Interviewer: The target is a response regulator transcription factor from Actinomycetota, and the starting design is a 73-residue minibinder.

Target sequence: MERAIRVLLVEDNDVYRLSLEFLLDRYDGLEVVGSVAMGSAAATACSELEADVVVIDYRLPDMDGSEVAAELRERCLEASVVFLSASAGRDETAAARAAGVALVRKDEGVEVLVGAVRAAMEG

Starting design: SNEIMTPEQEAVVAELEDILEIAENNEYDEKIVEAQKDRYVKVLLYIMKKRVPISPKMEELLLRLIDFVLKQQ

Backbone model:
């Protein structure tokens, strides 16, 4: 009925990234179309893979999530963004609010992330 | 009865159970925890490479291990 939501993951922790790819693929209506470990790779991957939603770890080794989101707004206009955060600190929460995107804590479980991804596609 | 697993699936379950047991019982020992994460990654890659069908028991253990990995950050 509905087309699968095409999800790109931006997450530098290899174990967590692989786990998310594996687990998210179980949910109806979602397809992880790719993953990258560096924020600087996100916009190219988003455009080439035609991602609908980009799930971004806010803290990446080369960039923060707001920098990635800004680049996506220029180079992958069709995609919505969801931030992941271990701590949901003041800076991360403020950045999510300013960008109008959901922030999901990593400790809230995969179901919360799935809900945020689906909500990002509501139109 | 609706949970009949192949020997390959049972081997994966046994490995995941052992990984989880050791990791949870040694959660403050970084070297032991990292070793269990290495084992976990190898199991995931094995499942993907061999296209092992995911049983409900395998799924349960995978979700518990993911939860454990997240708590270690």
């Amino acid at each position: 009925m509905e087309r699968a939501i095409r999800v790109l993951l931006v997450e530098d922790n290899d174990v967590y990234r692989l786990s998310l790819e594996f687990l998210l693929d179980r949910y109806d209506g979602l397809e992880v179309v790719g993953s990258v470990a560096m924020g600087s790779a996100a916009a190219t991957a988003c455009s080439e893979l035609e991602a609908d939603v980009v799930v971004i770890d806010y803290r990446l080794p080369d960039m923060d999530g707001s920098e990635v989101a800004a680049e996506l707004r220029e180079r992958c206009l069709e995609a919505s963004v969801v931030f992941l955060s271990a701590s949901a600190g003041r800076d991360e929460t403020a950045a999510a609010r300013a960008a109008g995107v959901a922030l999901v804590r990593k400790d809230e479980g995969v179901e919360v992330l799935v809900g945020a991804v689906r909500a990002a596609m509501e139109g | 009865s609706n949970e009949i697993m192949t020997p390959e699936q049972e081997a994966v379950v046994a490995e995941l159970e052992d990984i989880l047991e050791i990791a949870e019982n040694n959660e403050y020992d970084e070297k032991i925890v990292e070793a269990q994460k290495d084992r976990y990654v190898k199991v995931l890659l094995y499942i993907m490479k061999k296209r092992v069908p995911i049983s409900p028991k395998m799924e349960e253990l995978l979700l518990r291990l993911i939860d454990f990995v997240l708590k270690q950050q």

How does the binder sit on the target?

Designer: Its second and third helices lie against a mostly helical surface. The binder's Leu44, Ile47, Met48, Leu62 and loop residue Ile54 gather around the target's Phe22. The binder's Tyr40, Val41 and Val69 touch the target's Val15, and its Glu59 forms a salt bridge with the target's Arg26. These structures and all effects on binding are computed, so they are plausible guesses rather than measurements.

Interviewer: What does the binder mutation Leu62 to Ile do?

Designer: Leu62, in the third helix, rests against the target's Phe22. The mutation is predicted to stabilize the complex, so this variant becomes the parent sequence, the one that new mutations are added to and compared with. Isoleucine touches the same ring. Its branching may fit better, but the contacts alone don't explain the gain.

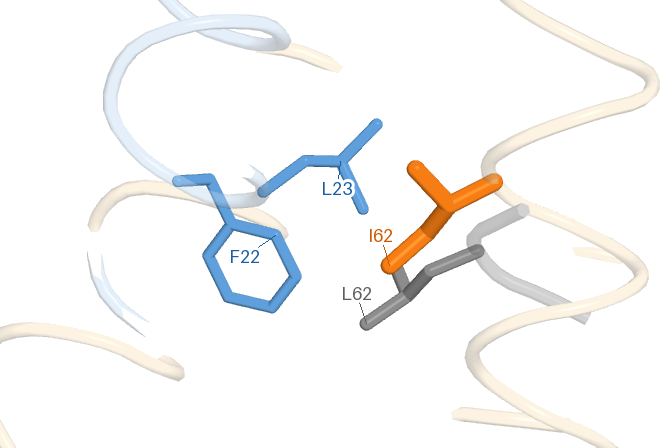
Leu62 to Ile, with the old side chain in gray, the new one in orange and the target's Phe22 and Leu23 in blue. The close-ups each come from a single predicted structure, whose polar contacts are dashed; the text goes by what most predictions agree on, which may be fewer bonds.

Interviewer: And Glu59 to Ala?

Designer: Glu59 pairs its negative charge with the target's Arg26. Alanine is predicted to destabilize the complex severely, and glutamate stays. The variant cannot be placed reliably on the target, which suggests that a polar side chain reaching Arg26 helps anchor the binder.

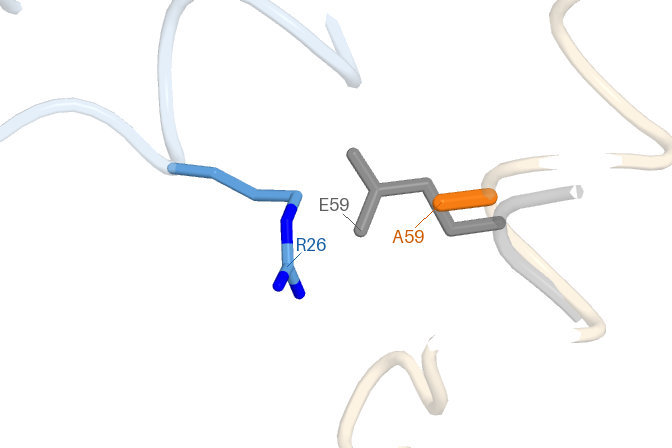
Glu59 to Ala, beside the target's Arg26.

Interviewer: What about Leu44 to Ile, in the second helix?

Designer: Leu44 lies against the target's Leu18 and Phe22. Predicted stability is essentially unchanged, so the parent sequence keeps leucine. Isoleucine reaches both partners and apparently offers a comparable hydrophobic surface in this setting.

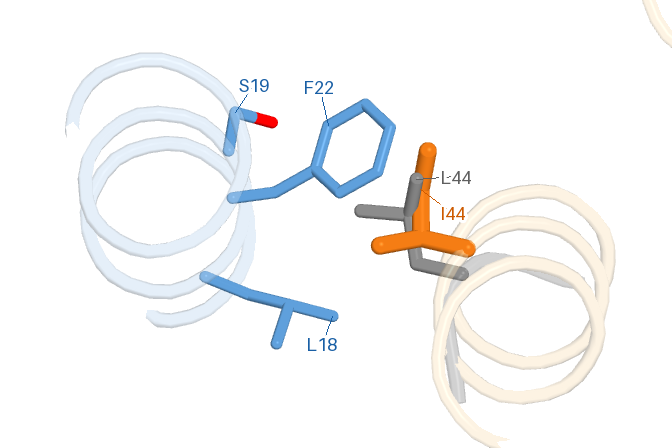
Leu44 to Ile, with the target's Leu18, Ser19 and Phe22.

Interviewer: How does Met48 to Lys fare?

Designer: Met48, a helical turn along, also touches the target's Leu18 and Phe22. Lysine is predicted to stabilize the complex and is carried forward. It gives up Leu18 but forms a salt bridge with the target's Glu21 while still touching Phe22. It probably suits this spot because its hydrocarbon stem can cover the ring while its charged tip reaches the acid.

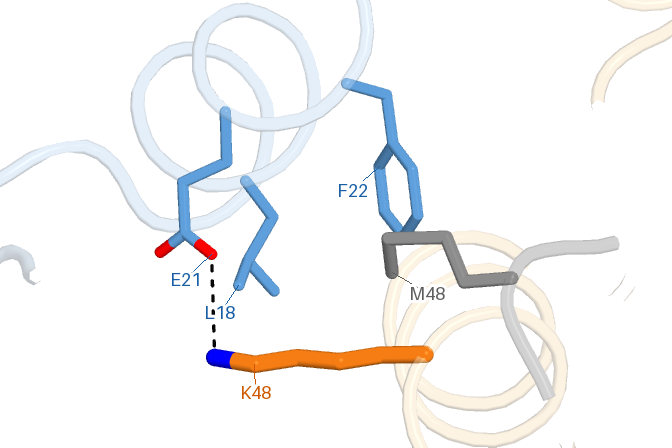
Met48 to Lys, with the target's Leu18, Glu21 and Phe22.

Interviewer: What happens with Glu59 to Asp?

Designer: In the current parent sequence, Glu59 touches the target's Leu23 as well as pairing with Arg26. This mutation is predicted to destabilize the complex and is dropped. Aspartate keeps the salt bridge, but the Leu23 contact goes, as does a hydrogen bond from the binder's Ile54 backbone to Arg26. Being one carbon shorter, it may draw the arginine into a less favorable position.

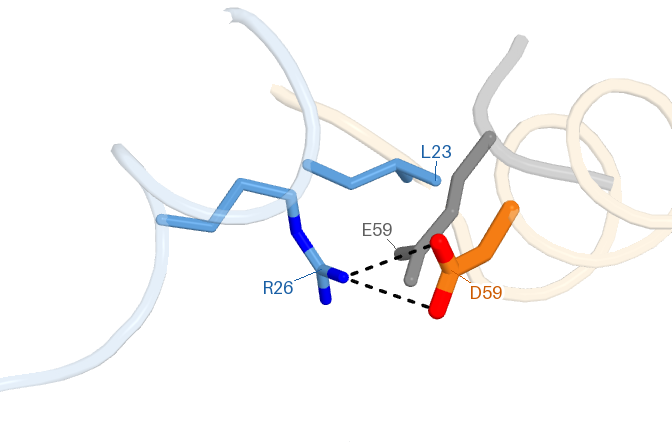
Glu59 to Asp, near the target's Leu23 and Arg26.

Interviewer: And Leu45 to Val?

Designer: Leu45 leans on the target's Leu18 from the second helix. The prediction is a destabilized complex, so leucine remains. Valine makes no consistent contact with the target, probably because it is too short to span the gap.

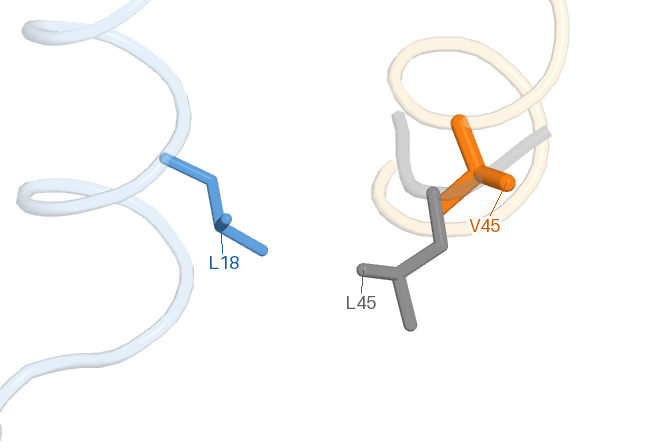
Leu45 to Val, with the target's Leu18.

Interviewer: What does Leu44 to Ile do now that the binder has Lys48?

Designer: Leu44 still touches the target's Leu18 and Phe22. Here the swap is predicted to destabilize the complex, and it is left out. Isoleucine retains only Phe22, the binder's Leu45 also loses Leu18, and its Ile54 backbone loses the bond to the target's Arg26. Contacts gained by the binder's Ile62 and Leu70, with the target's Phe22 and Tyr16 respectively, apparently don't compensate. Perhaps isoleucine is tolerated only while Met48 helps cover Leu18.

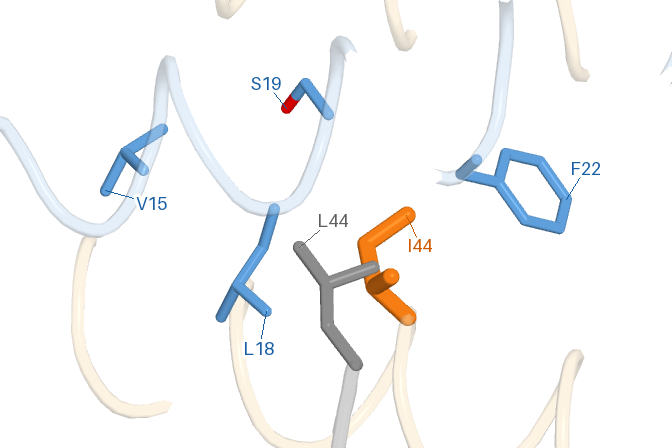
Leu44 to Ile, with the target's Val15, Leu18, Ser19 and Phe22.

Interviewer: What about Tyr40 to Ala?

Designer: Tyr40, in the second helix, touches the target's Val15 and hydrogen-bonds to its Ser19. Alanine is predicted to stabilize the complex greatly and joins the parent sequence. It only grazes Val15, but the binder's Leu44 and Leu65 now reach that residue. The binder's Leu70 also gains the target's Tyr16, while Val41 loses the target's Leu18. The bulky ring likely obstructs packing that is worth more than its hydrogen bond.

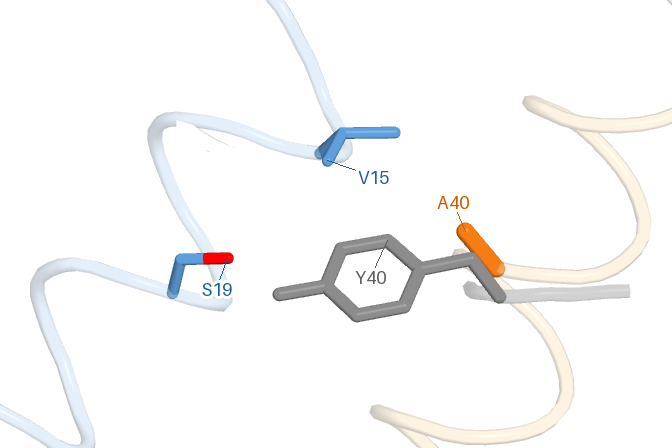
Tyr40 to Ala, beside the target's Val15 and Ser19.

Interviewer: How about Lys48 to Arg?

Designer: Lys48 bridges to the target's Glu21 and lies along its Phe22. The complex is predicted to be about as stable as before, so lysine stays. Arginine makes the same contacts, suggesting that either long, positive side chain can serve.

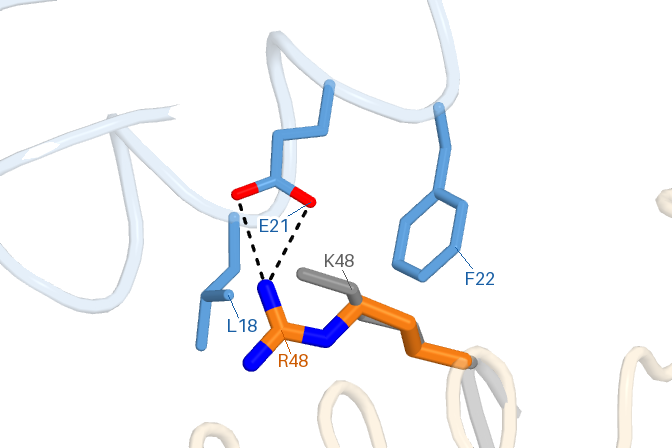
Lys48 to Arg, with the target's Leu18, Glu21 and Phe22.

Interviewer: What comes of Pro56 to Asn together with Ile66 to Val?

Designer: Both sit in the third helix, where Pro56 has no lasting target contact and Ile66 touches the target's Tyr16 and Ser19. Together they are predicted to stabilize the complex, and both are kept. Asn56 hydrogen-bonds to the target's Arg26, Val66 retains only Tyr16, and the binder's Glu59 slips off the target's Leu23. The new bond or the reduced bulk could be responsible, but this variant cannot separate them.

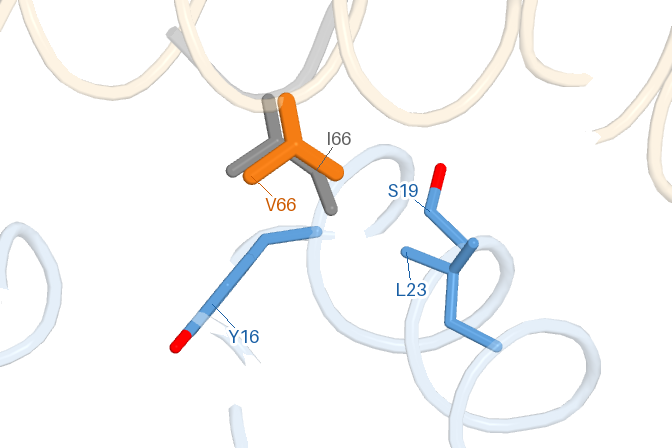
Ile66 to Val, with the target's Tyr16, Ser19 and Leu23.

Interviewer: And Lys48 to Leu with Val66 to Phe?

Designer: Lys48 engages the target's Glu21 and Phe22, and Val66 touches its Tyr16. This pair is predicted to destabilize the complex sharply, so neither is adopted. Leu48 keeps Phe22 but cannot form the salt bridge. Phe66 spreads across the target's Tyr16, Ser19, Leu20, Leu23 and Val110, yet more contact need not mean a better fit. Crowding by the ring, the lost charge pair or both may be to blame.

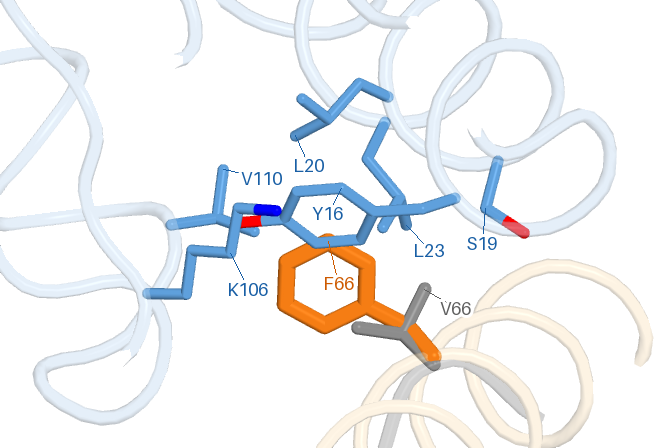
Val66 to Phe, among the target's Tyr16, Ser19, Leu20, Leu23, Lys106 and Val110.

Interviewer: What about Ile54 to Met with Leu63 to Tyr?

Designer: From the loop, Ile54 touches the target's Phe22 and Arg26, and its backbone bonds to that arginine. Leu63, in the third helix, meets the target's Leu23. Predicted stability hardly moves, and the parent sequence stands. Met54 keeps the packing without the backbone bond, while Tyr63 reaches the target's Val110 as well as Leu23. A loss and a gain may cancel, or both may matter little.

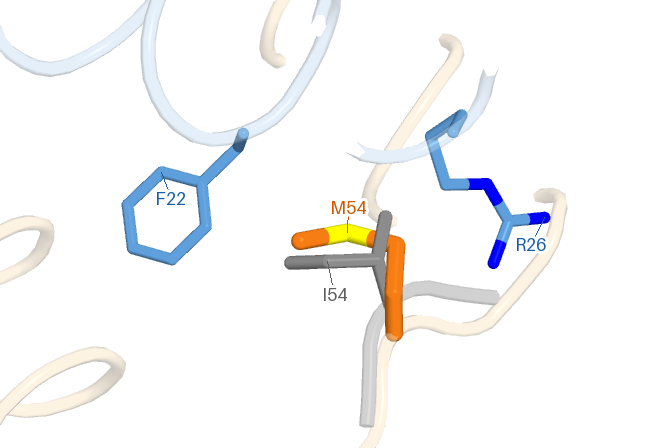
Ile54 to Met, with the target's Phe22 and Arg26.

Interviewer: How do Ala40 to Glu and Leu44 to Arg fare together?

Designer: Ala40 just brushes the target's Val15, while Leu44 covers its Val15, Leu18 and Phe22. A strongly destabilized complex is predicted, and both mutations are discarded. No dependable binding arrangement emerges. Burying long, charged side chains against a hydrophobic patch is probably costly because they must shed water, though neither mutation can be singled out.

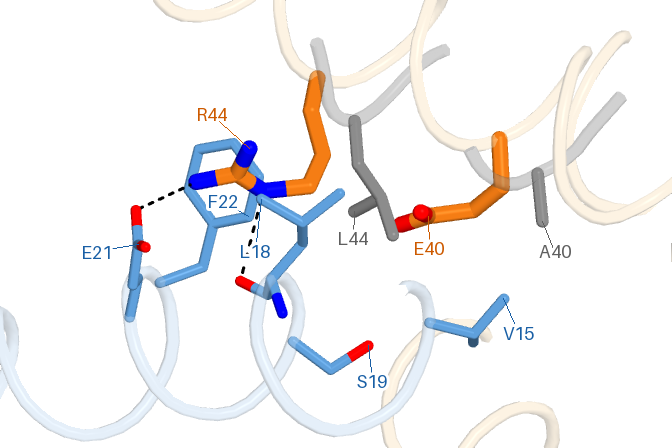
Ala40 to Glu and Leu44 to Arg, with the target's Val15, Leu18, Ser19, Glu21 and Phe22.

Interviewer: And Leu70 to Val?

Designer: Leu70, near the end of the third helix, touches the target's Tyr16 and Lys106. The mutation is predicted to be neutral and is not retained. Valine keeps both partners and adds the target's Asp107, while the binder's Gln73 gains a hydrogen bond to Lys106. Such a bond may add little if water competes for it.

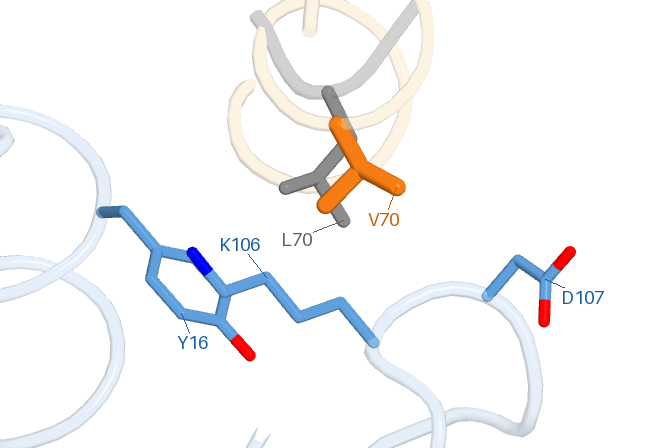
Leu70 to Val, near the target's Tyr16, Lys106 and Asp107.

Interviewer: What does Glu59 to Gln do?

Designer: Glu59 lies against the target's Arg26 and makes the salt bridge. No real change in stability is predicted, so glutamate remains. Glutamine still rests on Arg26 and hydrogen-bonds to it. Taken with alanine and aspartate, this suggests that length and a polar tip matter more than charge, at least with the binder's Asn56 also holding the arginine.

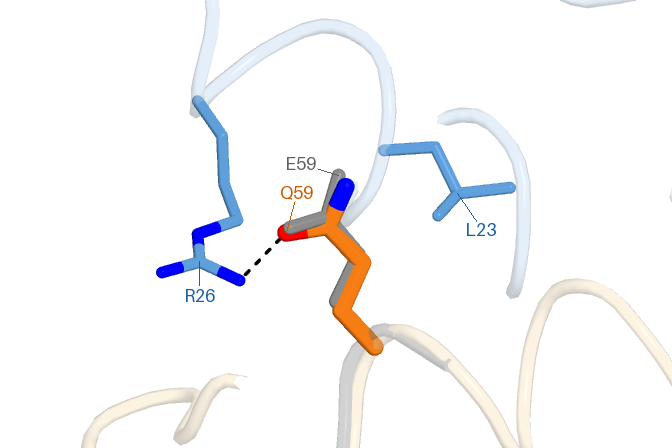
Glu59 to Gln, with the target's Leu23 and Arg26.

Interviewer: What about Ile54 to Gln plus Val69 to Phe?

Designer: Ile54 touches the target's Phe22 and Arg26, with its backbone bond to the latter, and Val69 sits on the target's Val15. The combination is predicted to destabilize the complex and is set aside. Both new residues keep those partners, but the backbone bond disappears. The binder's Leu44 and Lys48 also leave Phe22 as its Met58 comes into contact. Disturbed packing around that ring is a plausible cause, arising from either mutation or both.

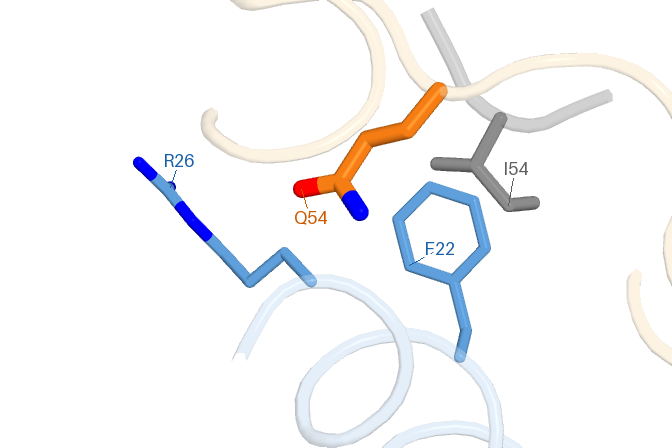
Ile54 to Gln, beside the target's Phe22 and Arg26.

Interviewer: How does Leu63 to Arg fare?

Designer: Leu63 contacts the target's Leu23. The variant is predicted to be about as stable as the parent sequence, which keeps leucine. Arginine holds on to Leu23, hydrogen-bonds to the target's Tyr27 and forms a salt bridge with its Glu111. The cost of immobilizing and partly dehydrating a flexible side chain may offset those additions.

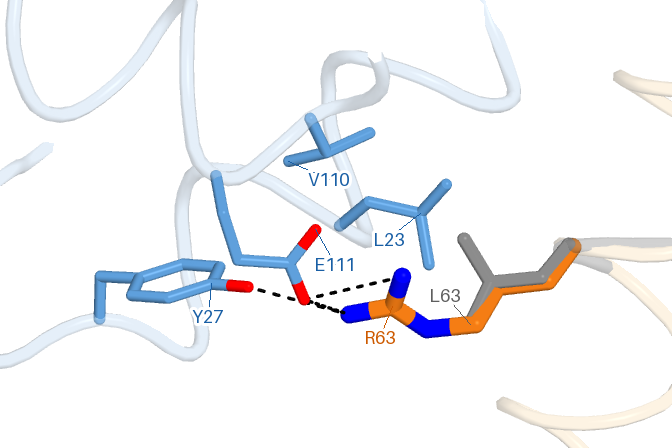
Leu63 to Arg, with the target's Leu23, Tyr27, Val110 and Glu111.

Interviewer: And Ile47 to Val?

Designer: Ile47 meets the target's Phe22 from the second helix. Valine is predicted neither to stabilize nor to destabilize the complex appreciably, so isoleucine stays. The smaller residue still reaches Phe22, which may be enough, although the binder's Leu44 loses touch with the target's Val15.

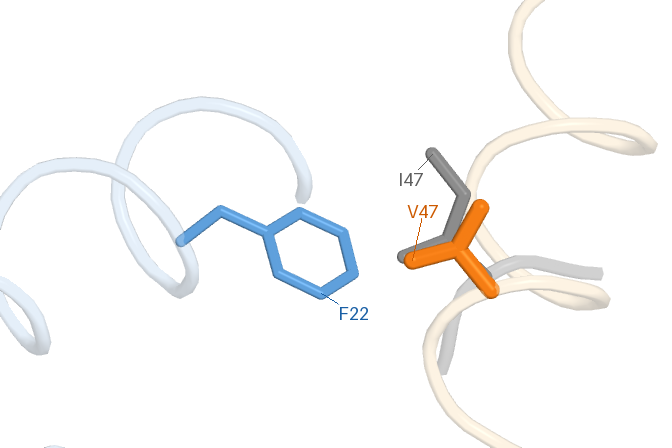
Ile47 to Val, with the target's Phe22.

Interviewer: What happens with Lys37 to Ile?

Designer: Lys37, in the second helix, only skims the target's Val15. Predicted stability stays about level, and the mutation is not taken up. Isoleucine's contact is just as faint, so the position probably lies too far out to contribute much.

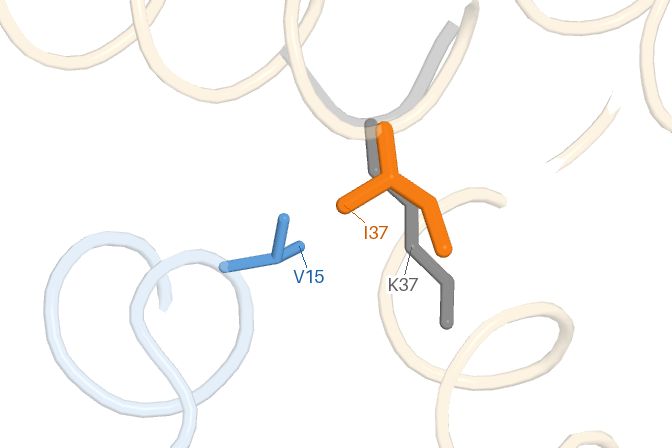
Lys37 to Ile, near the target's Val15.

Interviewer: Which design is best overall?

Designer: It is the variant combining Tyr40 to Ala, Met48 to Lys, Pro56 to Asn, Leu62 to Ile and Ile66 to Val. Together these are predicted to stabilize the complex greatly relative to the start, and the interface is modelled with confidence.

Final design: SNEIMTPEQEAVVAELEDILEIAENNEYDEKIVEAQKDRAVKVLLYIKKKRVPISNKMEELILRLVDFVLKQQ

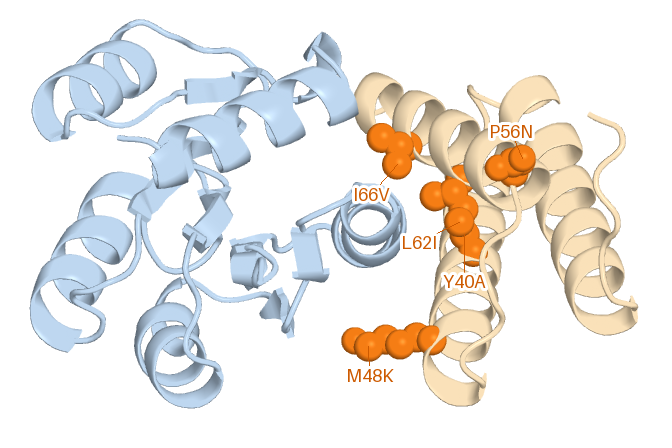
The whole final complex, with the target in pale blue, the binder in pale orange and side chains that differ from the start as orange spheres.

Interviewer: So what does this target want from a binder?

Designer: The predictions favor medium-sized aliphatic side chains over its hydrophobic patch. The binder's Leu44, Ile47, Ile54 and Ile62 surround the target's Phe22. Its Leu45 and Leu63 cover the target's Leu18 and Leu23 respectively, Leu65 and Val69 meet the target's Val15, and Val66 and Leu70 meet the target's Tyr16. A small residue at binder position 40 appears to let the neighbors close in.

Beside that patch, they favor polar partners with enough reach: lysine or arginine at binder position 48 for the target's Glu21, and glutamate or glutamine at 59 for its Arg26, which the binder's Asn56 and Ile54 backbone also hold.

They disfavor shortening binder positions 45 or 59, tyrosine at 40, and isoleucine at 44 alongside Lys48. Less certainly, because the mutations come in pairs, they argue against charges at 40 and 44, leucine at 48 with phenylalanine at 66, and glutamine at 54 with phenylalanine at 69. Extra contacts alone do not reliably improve predicted binding, so a side chain is best judged by how it affects its neighbors' fit as well as its own.